# Antibody variants against a DUF3253 protein

The target is a bacterial DUF3253 domain-containing protein.

Target sequence: MDELLIETAMKAIRDYLRTRPDAADTVEGIHEWWITWPGEAEPLTITRAALERLEAGGELERRRIGKRELWRARREG

Starting antibody Fv, numbered sequentially along each chain: VH: QVQLVQSGAEVKKPGASVKVSCKAFGYTFIYYAIHWVRQAPGQGLEWVGWIYPETAYTRYAQKFQGRVTMTRDTSISTAYMELSRLRSDDTAVYYCARFRPTGPGYLDSWGQGTMVTVSS VL: DIQMTQSPSSVSASVGDRVTIACQASQYVSDLLNWYQQRPGKAPQLLIYKASSLYSGVPSRFSGSGSGTDFTLTINSLQPEDFATYYCQQEYDGSITFGGGTKLEIK

Backbone model:
Amino acid sequence: MDELLIETAMKAIRDYLRTRPDAADTVEGIHEWWITWPGEAEPLTITRAALERLEAGGELERRRIGKRELWRARREG
Amino acid sequence: QVQLVQSGAEVKKPGASVKVSCKAFGYTFIYYAIHWVRQAPGQGLEWVGWIYPETAYTRYAQKFQGRVTMTRDTSISTAYMELSRLRSDDTAVYYCARFRPTGPGYLDSWGQGTMVTVSS
Amino acid sequence: DIQMTQSPSSVSASVGDRVTIACQASQYVSDLLNWYQQRPGKAPQLLIYKASSLYSGVPSRFSGSGSGTDFTLTINSLQPEDFATYYCQQEYDGSITFGGGTKLEIK
Repeated sequence: MDELLIETAMKAIRDYLRTRPDAADTVEGIHEWWITWPGEAEPLTITRAALERLEAGGELERRRIGKRELWRARREG
Repeated sequence: QVQLVQSGAEVKKPGASVKVSCKAFGYTFIYYAIHWVRQAPGQGLEWVGWIYPETAYTRYAQKFQGRVTMTRDTSISTAYMELSRLRSDDTAVYYCARFRPTGPGYLDSWGQGTMVTVSS
Repeated sequence: DIQMTQSPSSVSASVGDRVTIACQASQYVSDLLNWYQQRPGKAPQLLIYKASSLYSGVPSRFSGSGSGTDFTLTINSLQPEDFATYYCQQEYDGSITFGGGTKLEIK
């Protein structure tokens, strides 16, 4: 797994949420719409790894709505 | 060379369904979303929705919610769009296109289009 | 939904002319605006992404500008192959909306 790509995705996600603090989406939506990929598209696993790191660091949370899992900025401590 | 090849033209009666295929060549199919866009004769482009082939996740434009189903078969690198309960204003060319997620995302490769004619 | 309004709906021009096409979003879309060219009977092709970046293989006579809600496509020194319909498209909020199109016709 490319560490530089994961950190690129983490930065892109932070930047997206800075201007859109209430945004939430699935891993596919975030991969597709929130992240700027240099060159070719990367595997979804890169985006999933970025999201999991941001969750572990307390910046994001995931919320299940029906069968969908949504990621968003953490709102409650 | 990236290429999307669509199934042939269809003529349908109102109330029927149509299923259009889109076979991908020249790239890793499961890494890129496939979007569907239609164009009625003499009209502009209208987005229908998208599928992410790895997970089969779909998102549809509200206008088509409940009538469209997008699927894929990753073993043959093929995406499908099925539109049900057809009516005359569904007559259009239906395009598939590959989405490149390099914020902003864009549709960088398009299929040749599939004409769907709905007439009584 | 974010609505995209293109103007003019059509324009007549001669080879060698400079043409400017406008696109206006109903709400802020940052620079997340793309331009497509569609020749008669063909699928659309990407020209410009992120408001002003030329897609690979697109001639430098095409240029794009704008941010926020107001965007412009400019074609310098029109060539015969440029007579087509042009569409803007936004992707700001996880959806796609196209403008109504601008048909560029030979005079």

All structures and outcomes here are model predictions, untested by experiment.

## Trial 1

Q: Would you expect heavy-chain G103K to loosen the antibody's hold on the target?

A: No, the predicted hold is about the same. Glycine's backbone hydrogen bond to target T36 gives way to a lysine that rests against T36 and hydrogen-bonds to the backbone of target W33. The trade seems even, and the starting design remains the incumbent.

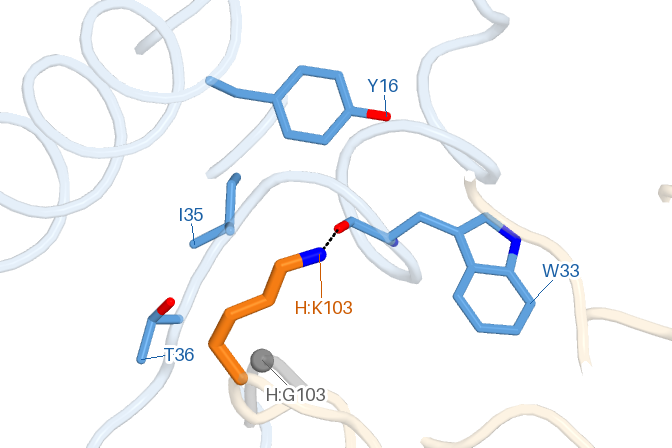
Heavy-chain G103K, with the old residue gray, the new one orange, and target Y16, W33, I35 and T36 blue. Throughout, dashed lines are the polar contacts of just the one model drawn; the text counts only contacts that most of the models share.

## Trial 2

Q: Would heavy-chain Y31M be a gain or a loss for predicted binding?

A: A large loss. The CDR-H1 tyrosine lies against target P43, whereas the methionine variant cannot be placed reliably. Aromatic rings pair well with proline, and a flexible chain may be a poor substitute.

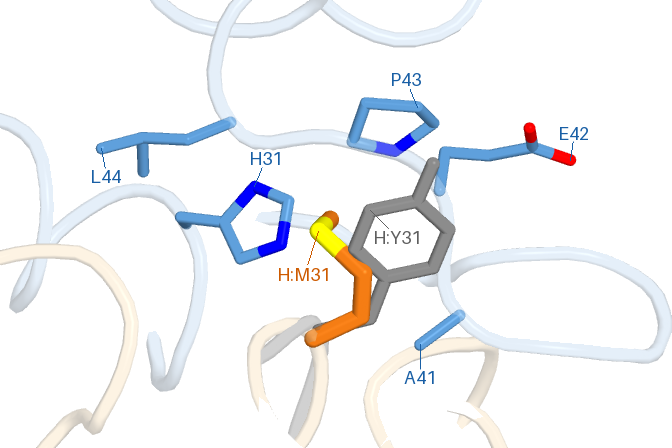
Heavy-chain Y31M overlaid on the earlier pose, near target A41, P43 and L44.

## Trial 3

Q: True or false: heavy-chain Y31K would cost the antibody some predicted binding.

A: True, much is lost. The ring against target P43 is gone, and the variant's placement is uncertain. Lysine could in principle pair with nearby target E42, but charge apparently cannot replace the packing.

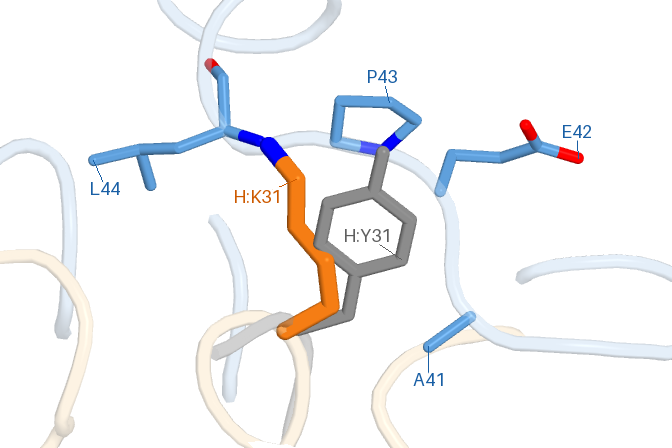
Heavy-chain Y31K overlaid on the earlier pose, near target E42 and P43.

## Trial 4

Q: Does heavy-chain A33S improve modelled binding?

A: Yes, greatly, and this variant becomes the incumbent. Alanine only grazes target E32, while serine hydrogen-bonds to it. The added hydroxyl probably gives the carboxylate a partner while taking little extra room.

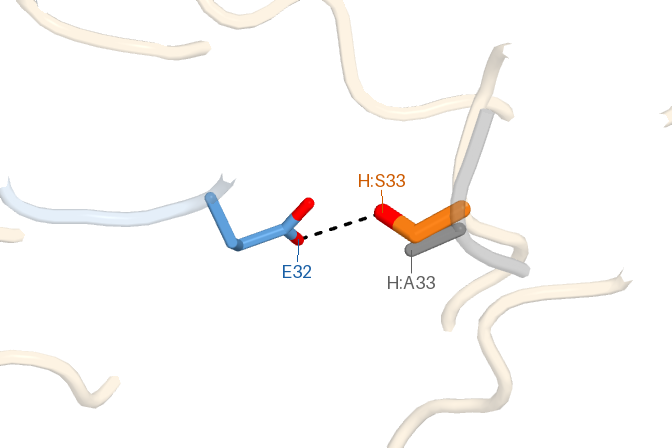
Heavy-chain A33S beside target E32.

## Trial 5

Q: Would you expect heavy-chain Y32G to loosen the hold?

A: Yes, the predicted hold loosens. Tyrosine sits against target E40 and A41, hydrogen-bonding to E40 and the A41 backbone; glycine keeps no lasting contact. The cost could come from those lost contacts or from a more flexible CDR-H1.

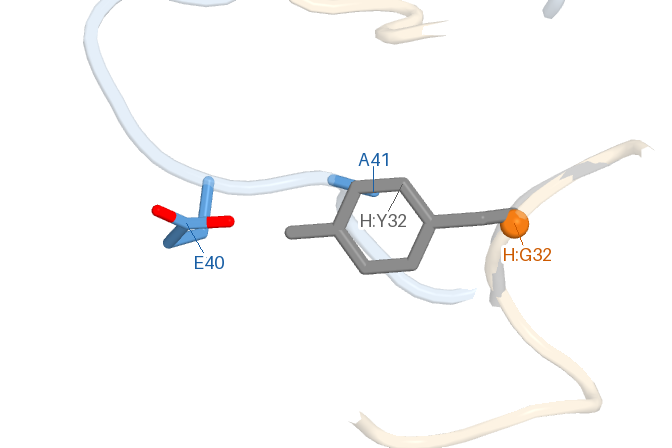
Heavy-chain Y32G beside target E40 and A41.

## Trial 6

Q: Would heavy-chain T55I be a gain or a loss for computed binding?

A: A large loss. This CDR-H2 threonine touches and hydrogen-bonds to target E28, while the isoleucine variant has no dependable bound arrangement. Replacing a hydroxyl with hydrocarbon bulk likely suits the charged glutamate poorly.

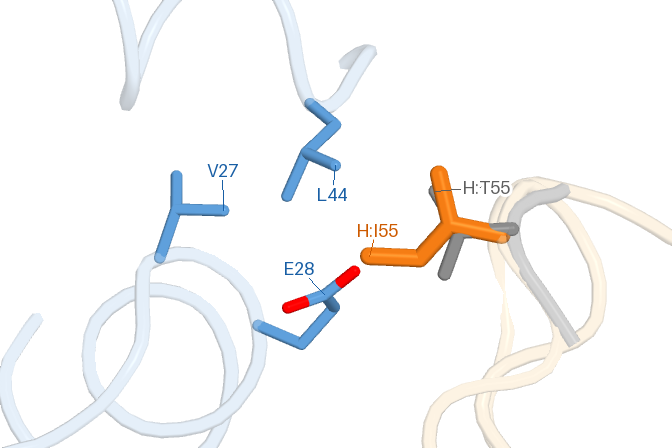
Heavy-chain T55I overlaid on the earlier pose, near target V27, E28 and L44.

## Trial 7

Q: True or false: light-chain I96L would sacrifice some predicted binding.

A: False; it is retained, and the incumbent stays. Both isomers press against target W33 from CDR-L3, suggesting that hydrophobic surface matters more here than the position of the branch.

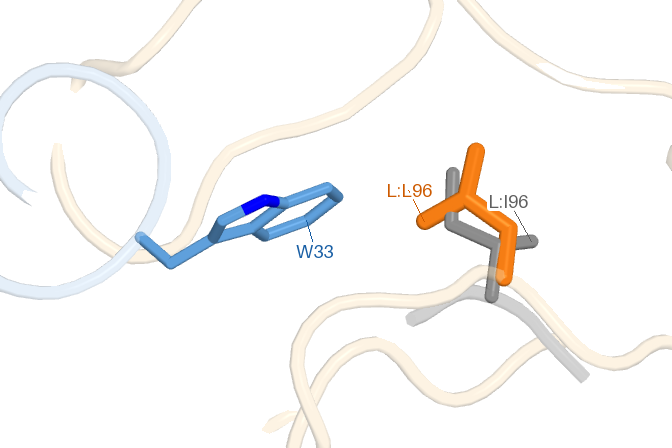
Light-chain I96L beside target W33.

## Trial 8

Q: Is heavy-chain Y57E an improvement in predicted binding?

A: No, a large regression. Tyrosine lies across target T26, E28 and R68 and hydrogen-bonds to R68. The variant's contacts are uncertain, but glutamate lacks the broad ring and may be repelled by target D25 and E28.

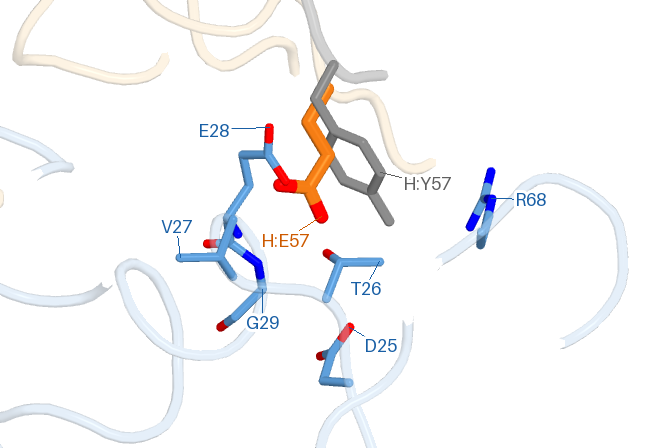
Heavy-chain Y57E overlaid on the earlier pose, near target D25, T26, E28 and R68.

## Trial 9

Q: Would you expect heavy-chain S33Y to loosen the antibody's grip?

A: Yes, the modelled grip loosens sharply. Serine's hydrogen bond to target E32 is given up, and no convincing arrangement emerges. Tyrosine also has a hydroxyl, but its ring probably overfills a space that accommodates alanine or serine.

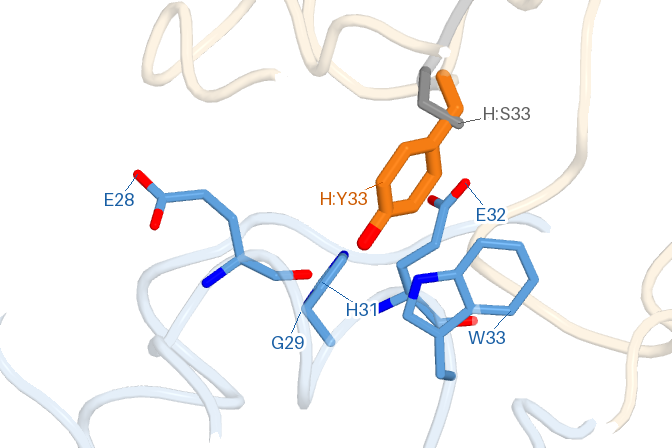
Heavy-chain S33Y overlaid on the earlier pose, near target E28, H31 and E32.

## Trial 10

Q: Would heavy-chain Y31D be a gain or a loss for predicted binding?

A: A large loss. Without tyrosine against target P43, the complex again cannot be modelled with confidence. Hydrophobic, positive and negative replacements all fare badly, which points to the missing ring as the shared cause.

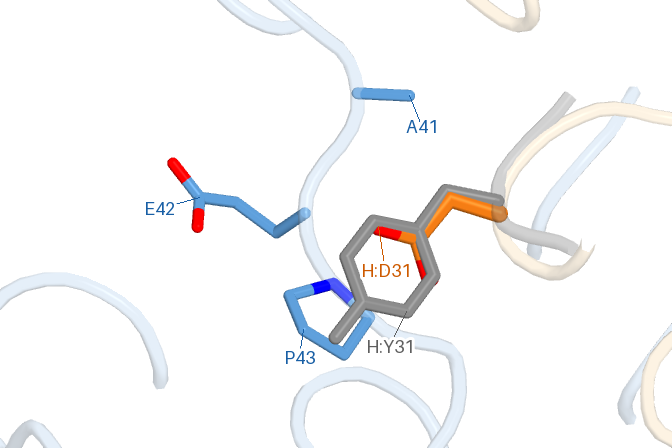
Heavy-chain Y31D beside target A41, E42 and P43.

## Trial 11

Q: True or false: heavy-chain Y57N would cost some computed binding.

A: True, a great deal. Tyrosine's contacts with target T26, E28 and R68 give way to an uncertain placement. Since neutral asparagine also does poorly, repulsion alone is unlikely to explain the glutamate result; the ring's reach and surface probably matter.

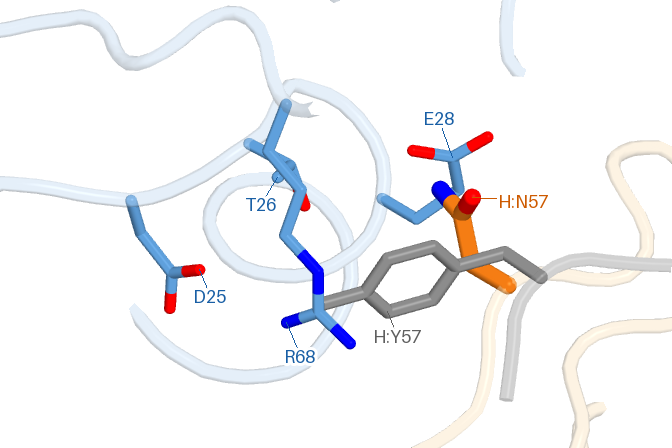
Heavy-chain Y57N overlaid on the earlier pose, near target T26, E28 and R68.

## Trial 12

Q: Does heavy-chain R59Q improve predicted binding?

A: No; it is neither better nor worse, so arginine stays. Its salt bridge with target D25 disappears, and glutamine merely brushes target W33. The bridge may contribute little overall, as is common when water competes for charged groups.

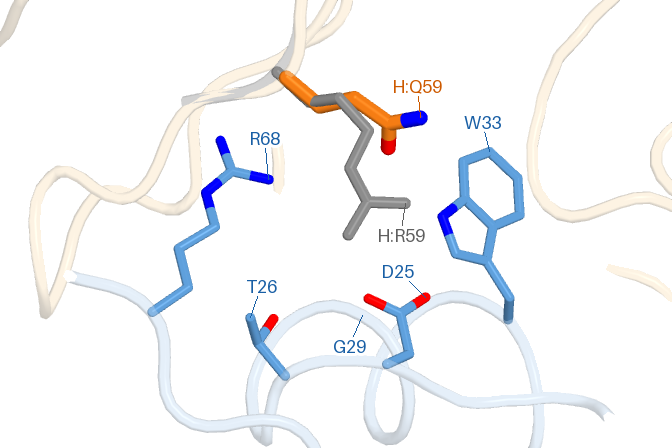
Heavy-chain R59Q with target D25, W33 and R68.

## Trial 13

Q: Would you expect heavy-chain Y32M to loosen the hold?

A: No, the predicted hold is essentially unchanged, and the incumbent stays. Methionine still touches target E40 but lacks tyrosine's hydrogen bonds to E40 and A41. Meanwhile, heavy-chain R98 replaces heavy-chain R100 as the salt-bridge partner of E40, suggesting an adaptable patch.

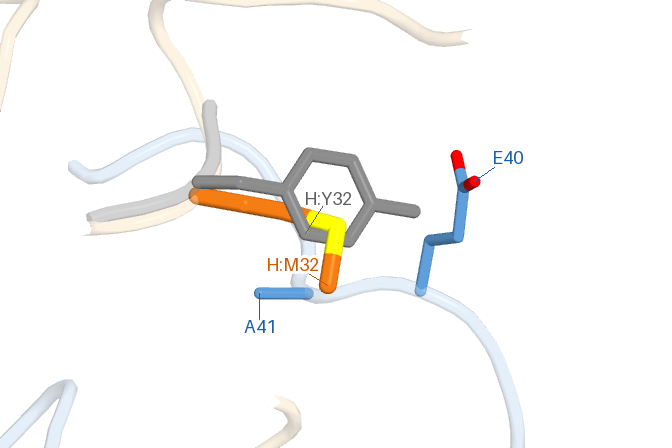
Heavy-chain Y32M beside target E40 and A41.

## Trial 14

Q: Would light-chain G94Q be a gain or a loss for modelled binding?

A: A gain, and the swap joins heavy-chain A33S in the incumbent. Glycine offers a backbone hydrogen bond to target W33. Glutamine instead lies against W33 and hydrogen-bonds to target Y16, so its length and amide tip plausibly let it serve both aromatic residues.

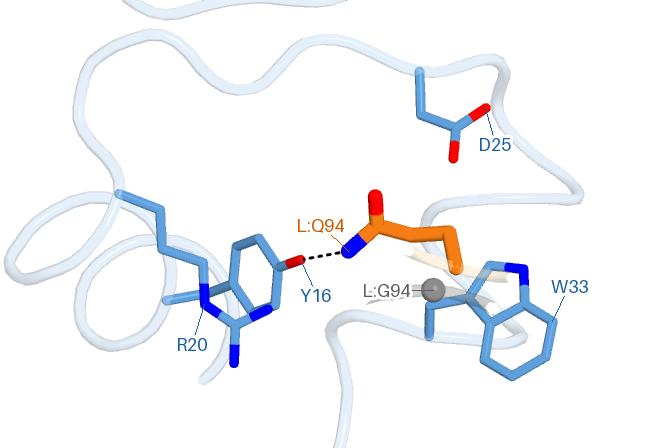
Light-chain G94Q with target Y16, R20 and W33.

## Trial 15

Q: True or false: light-chain S95L would cost some predicted binding.

A: False; it stays about level, and the swap is not kept. Serine scarcely reaches target W33, and leucine makes no persistent contact. Added hydrophobic bulk seems to achieve little without a surface to meet.

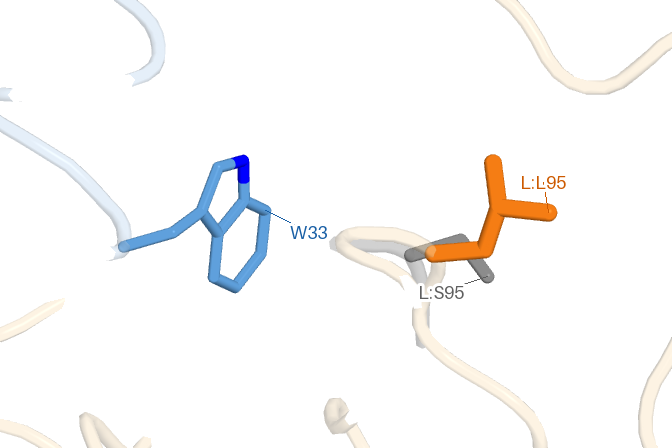
Light-chain S95L with target W33.

## Trial 16

Q: Is heavy-chain Y52G an improvement in computed binding?

A: No, a regression. Tyrosine nestles against target E28, H31 and L44 and hydrogen-bonds to H31. Glycine maintains none of this, probably leaving a gap between CDR-H2 and these helical target residues.

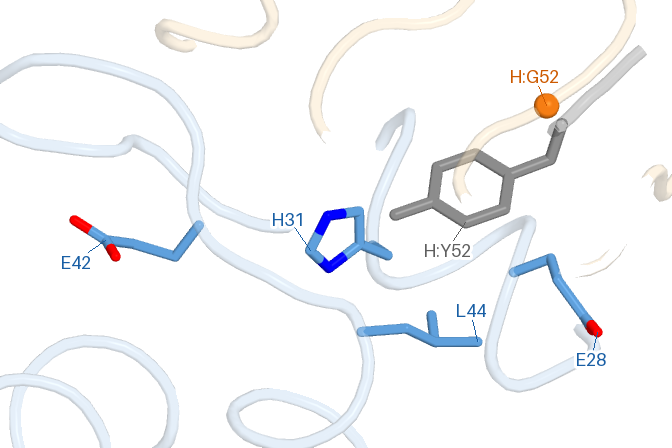
Heavy-chain Y52G with target E28, H31 and L44.

## Trial 17

Q: Would you expect heavy-chain Y32S to loosen the hold?

A: No, the predicted hold is much the same, and tyrosine stays. Serine loses the hydrogen bonds to target E40 and A41 and only skims A41. Contacts therefore do not explain why serine and methionine are tolerated while glycine is not; glycine's backbone flexibility might.

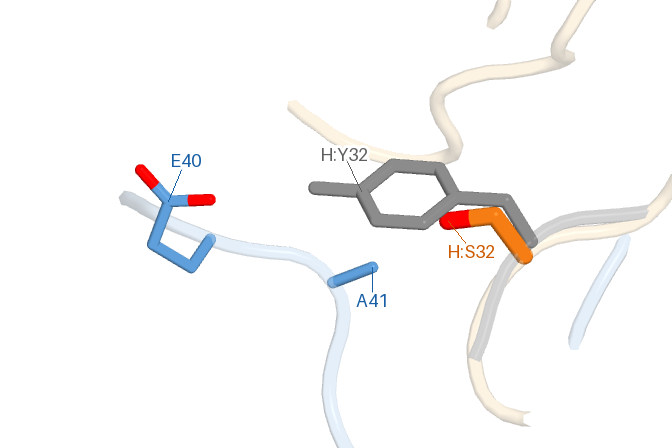
Heavy-chain Y32S beside target E40 and A41.

## Trial 18

Q: Would light-chain E91L be a gain or a loss for predicted binding?

A: A gain, making this the new incumbent. Both side chains lie against target W33, but leucine presumably covers the indole ring without the cost of burying a charge. Elsewhere, heavy-chain T102 gains a hydrogen bond to the backbone of target W37, which may help, while heavy-chain R59 comes close to the similarly charged target R68, which may hinder.

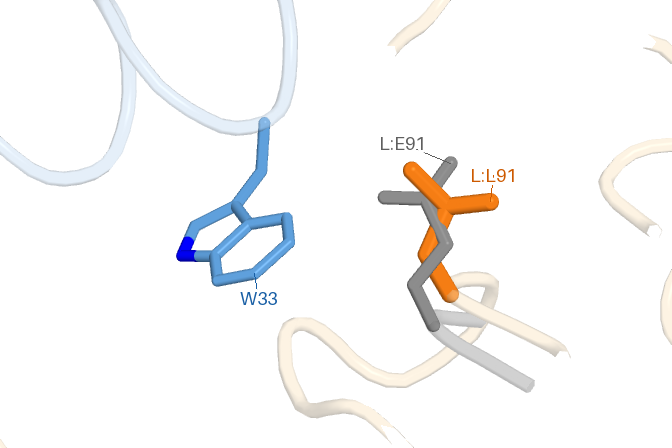
Light-chain E91L beside target W33.

## The best design

The best design combines heavy-chain A33S with light-chain G94Q and E91L. It has a confidently modelled interface and is predicted to bind far better than the start.

Final sequence: VH: QVQLVQSGAEVKKPGASVKVSCKAFGYTFIYYSIHWVRQAPGQGLEWVGWIYPETAYTRYAQKFQGRVTMTRDTSISTAYMELSRLRSDDTAVYYCARFRPTGPGYLDSWGQGTMVTVSS VL: DIQMTQSPSSVSASVGDRVTIACQASQYVSDLLNWYQQRPGKAPQLLIYKASSLYSGVPSRFSGSGSGTDFTLTINSLQPEDFATYYCQQLYDQSITFGGGTKLEIK

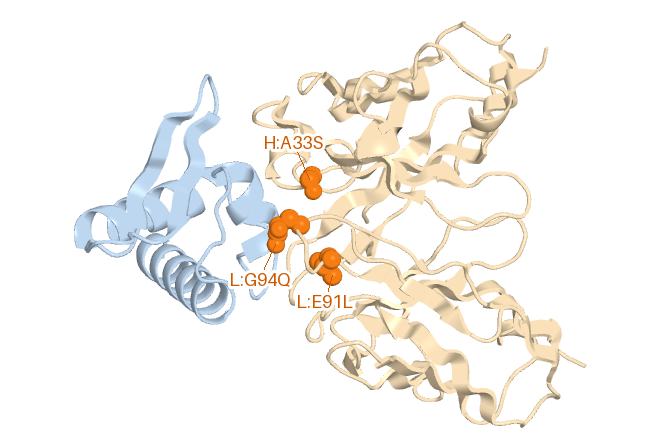
The whole final complex, with the target pale blue, the antibody pale orange, and side chains that differ from the start as orange spheres.

## What this target wants from a binder

The predictions favor tyrosine at heavy-chain 31, against target P43; at heavy-chain 52, against target E28, H31 and L44; and at heavy-chain 57, against target T26, E28 and R68. They also favor small hydroxyl groups facing glutamates: heavy-chain S33 for target E32 and heavy-chain T55 for target E28.

Around target W33, they favor aliphatic side chains at light-chain 91 and 96, plus a glutamine at light-chain 94 that also reaches target Y16. Heavy-chain H35, W50 and F99 contact W33 too, though no trial probes them.

Heavy-chain 59 and 103 and light-chain 95 tolerate the swaps tried, and heavy-chain 32 accepts methionine or serine. On the heavy chain, the predictions argue against losing the rings at 31, 52 or 57, placing glycine at 32, crowding 33, or trading the hydroxyl at 55 for hydrophobic bulk. On the light chain, they disfavor a negative charge at 91 against the target's tryptophan.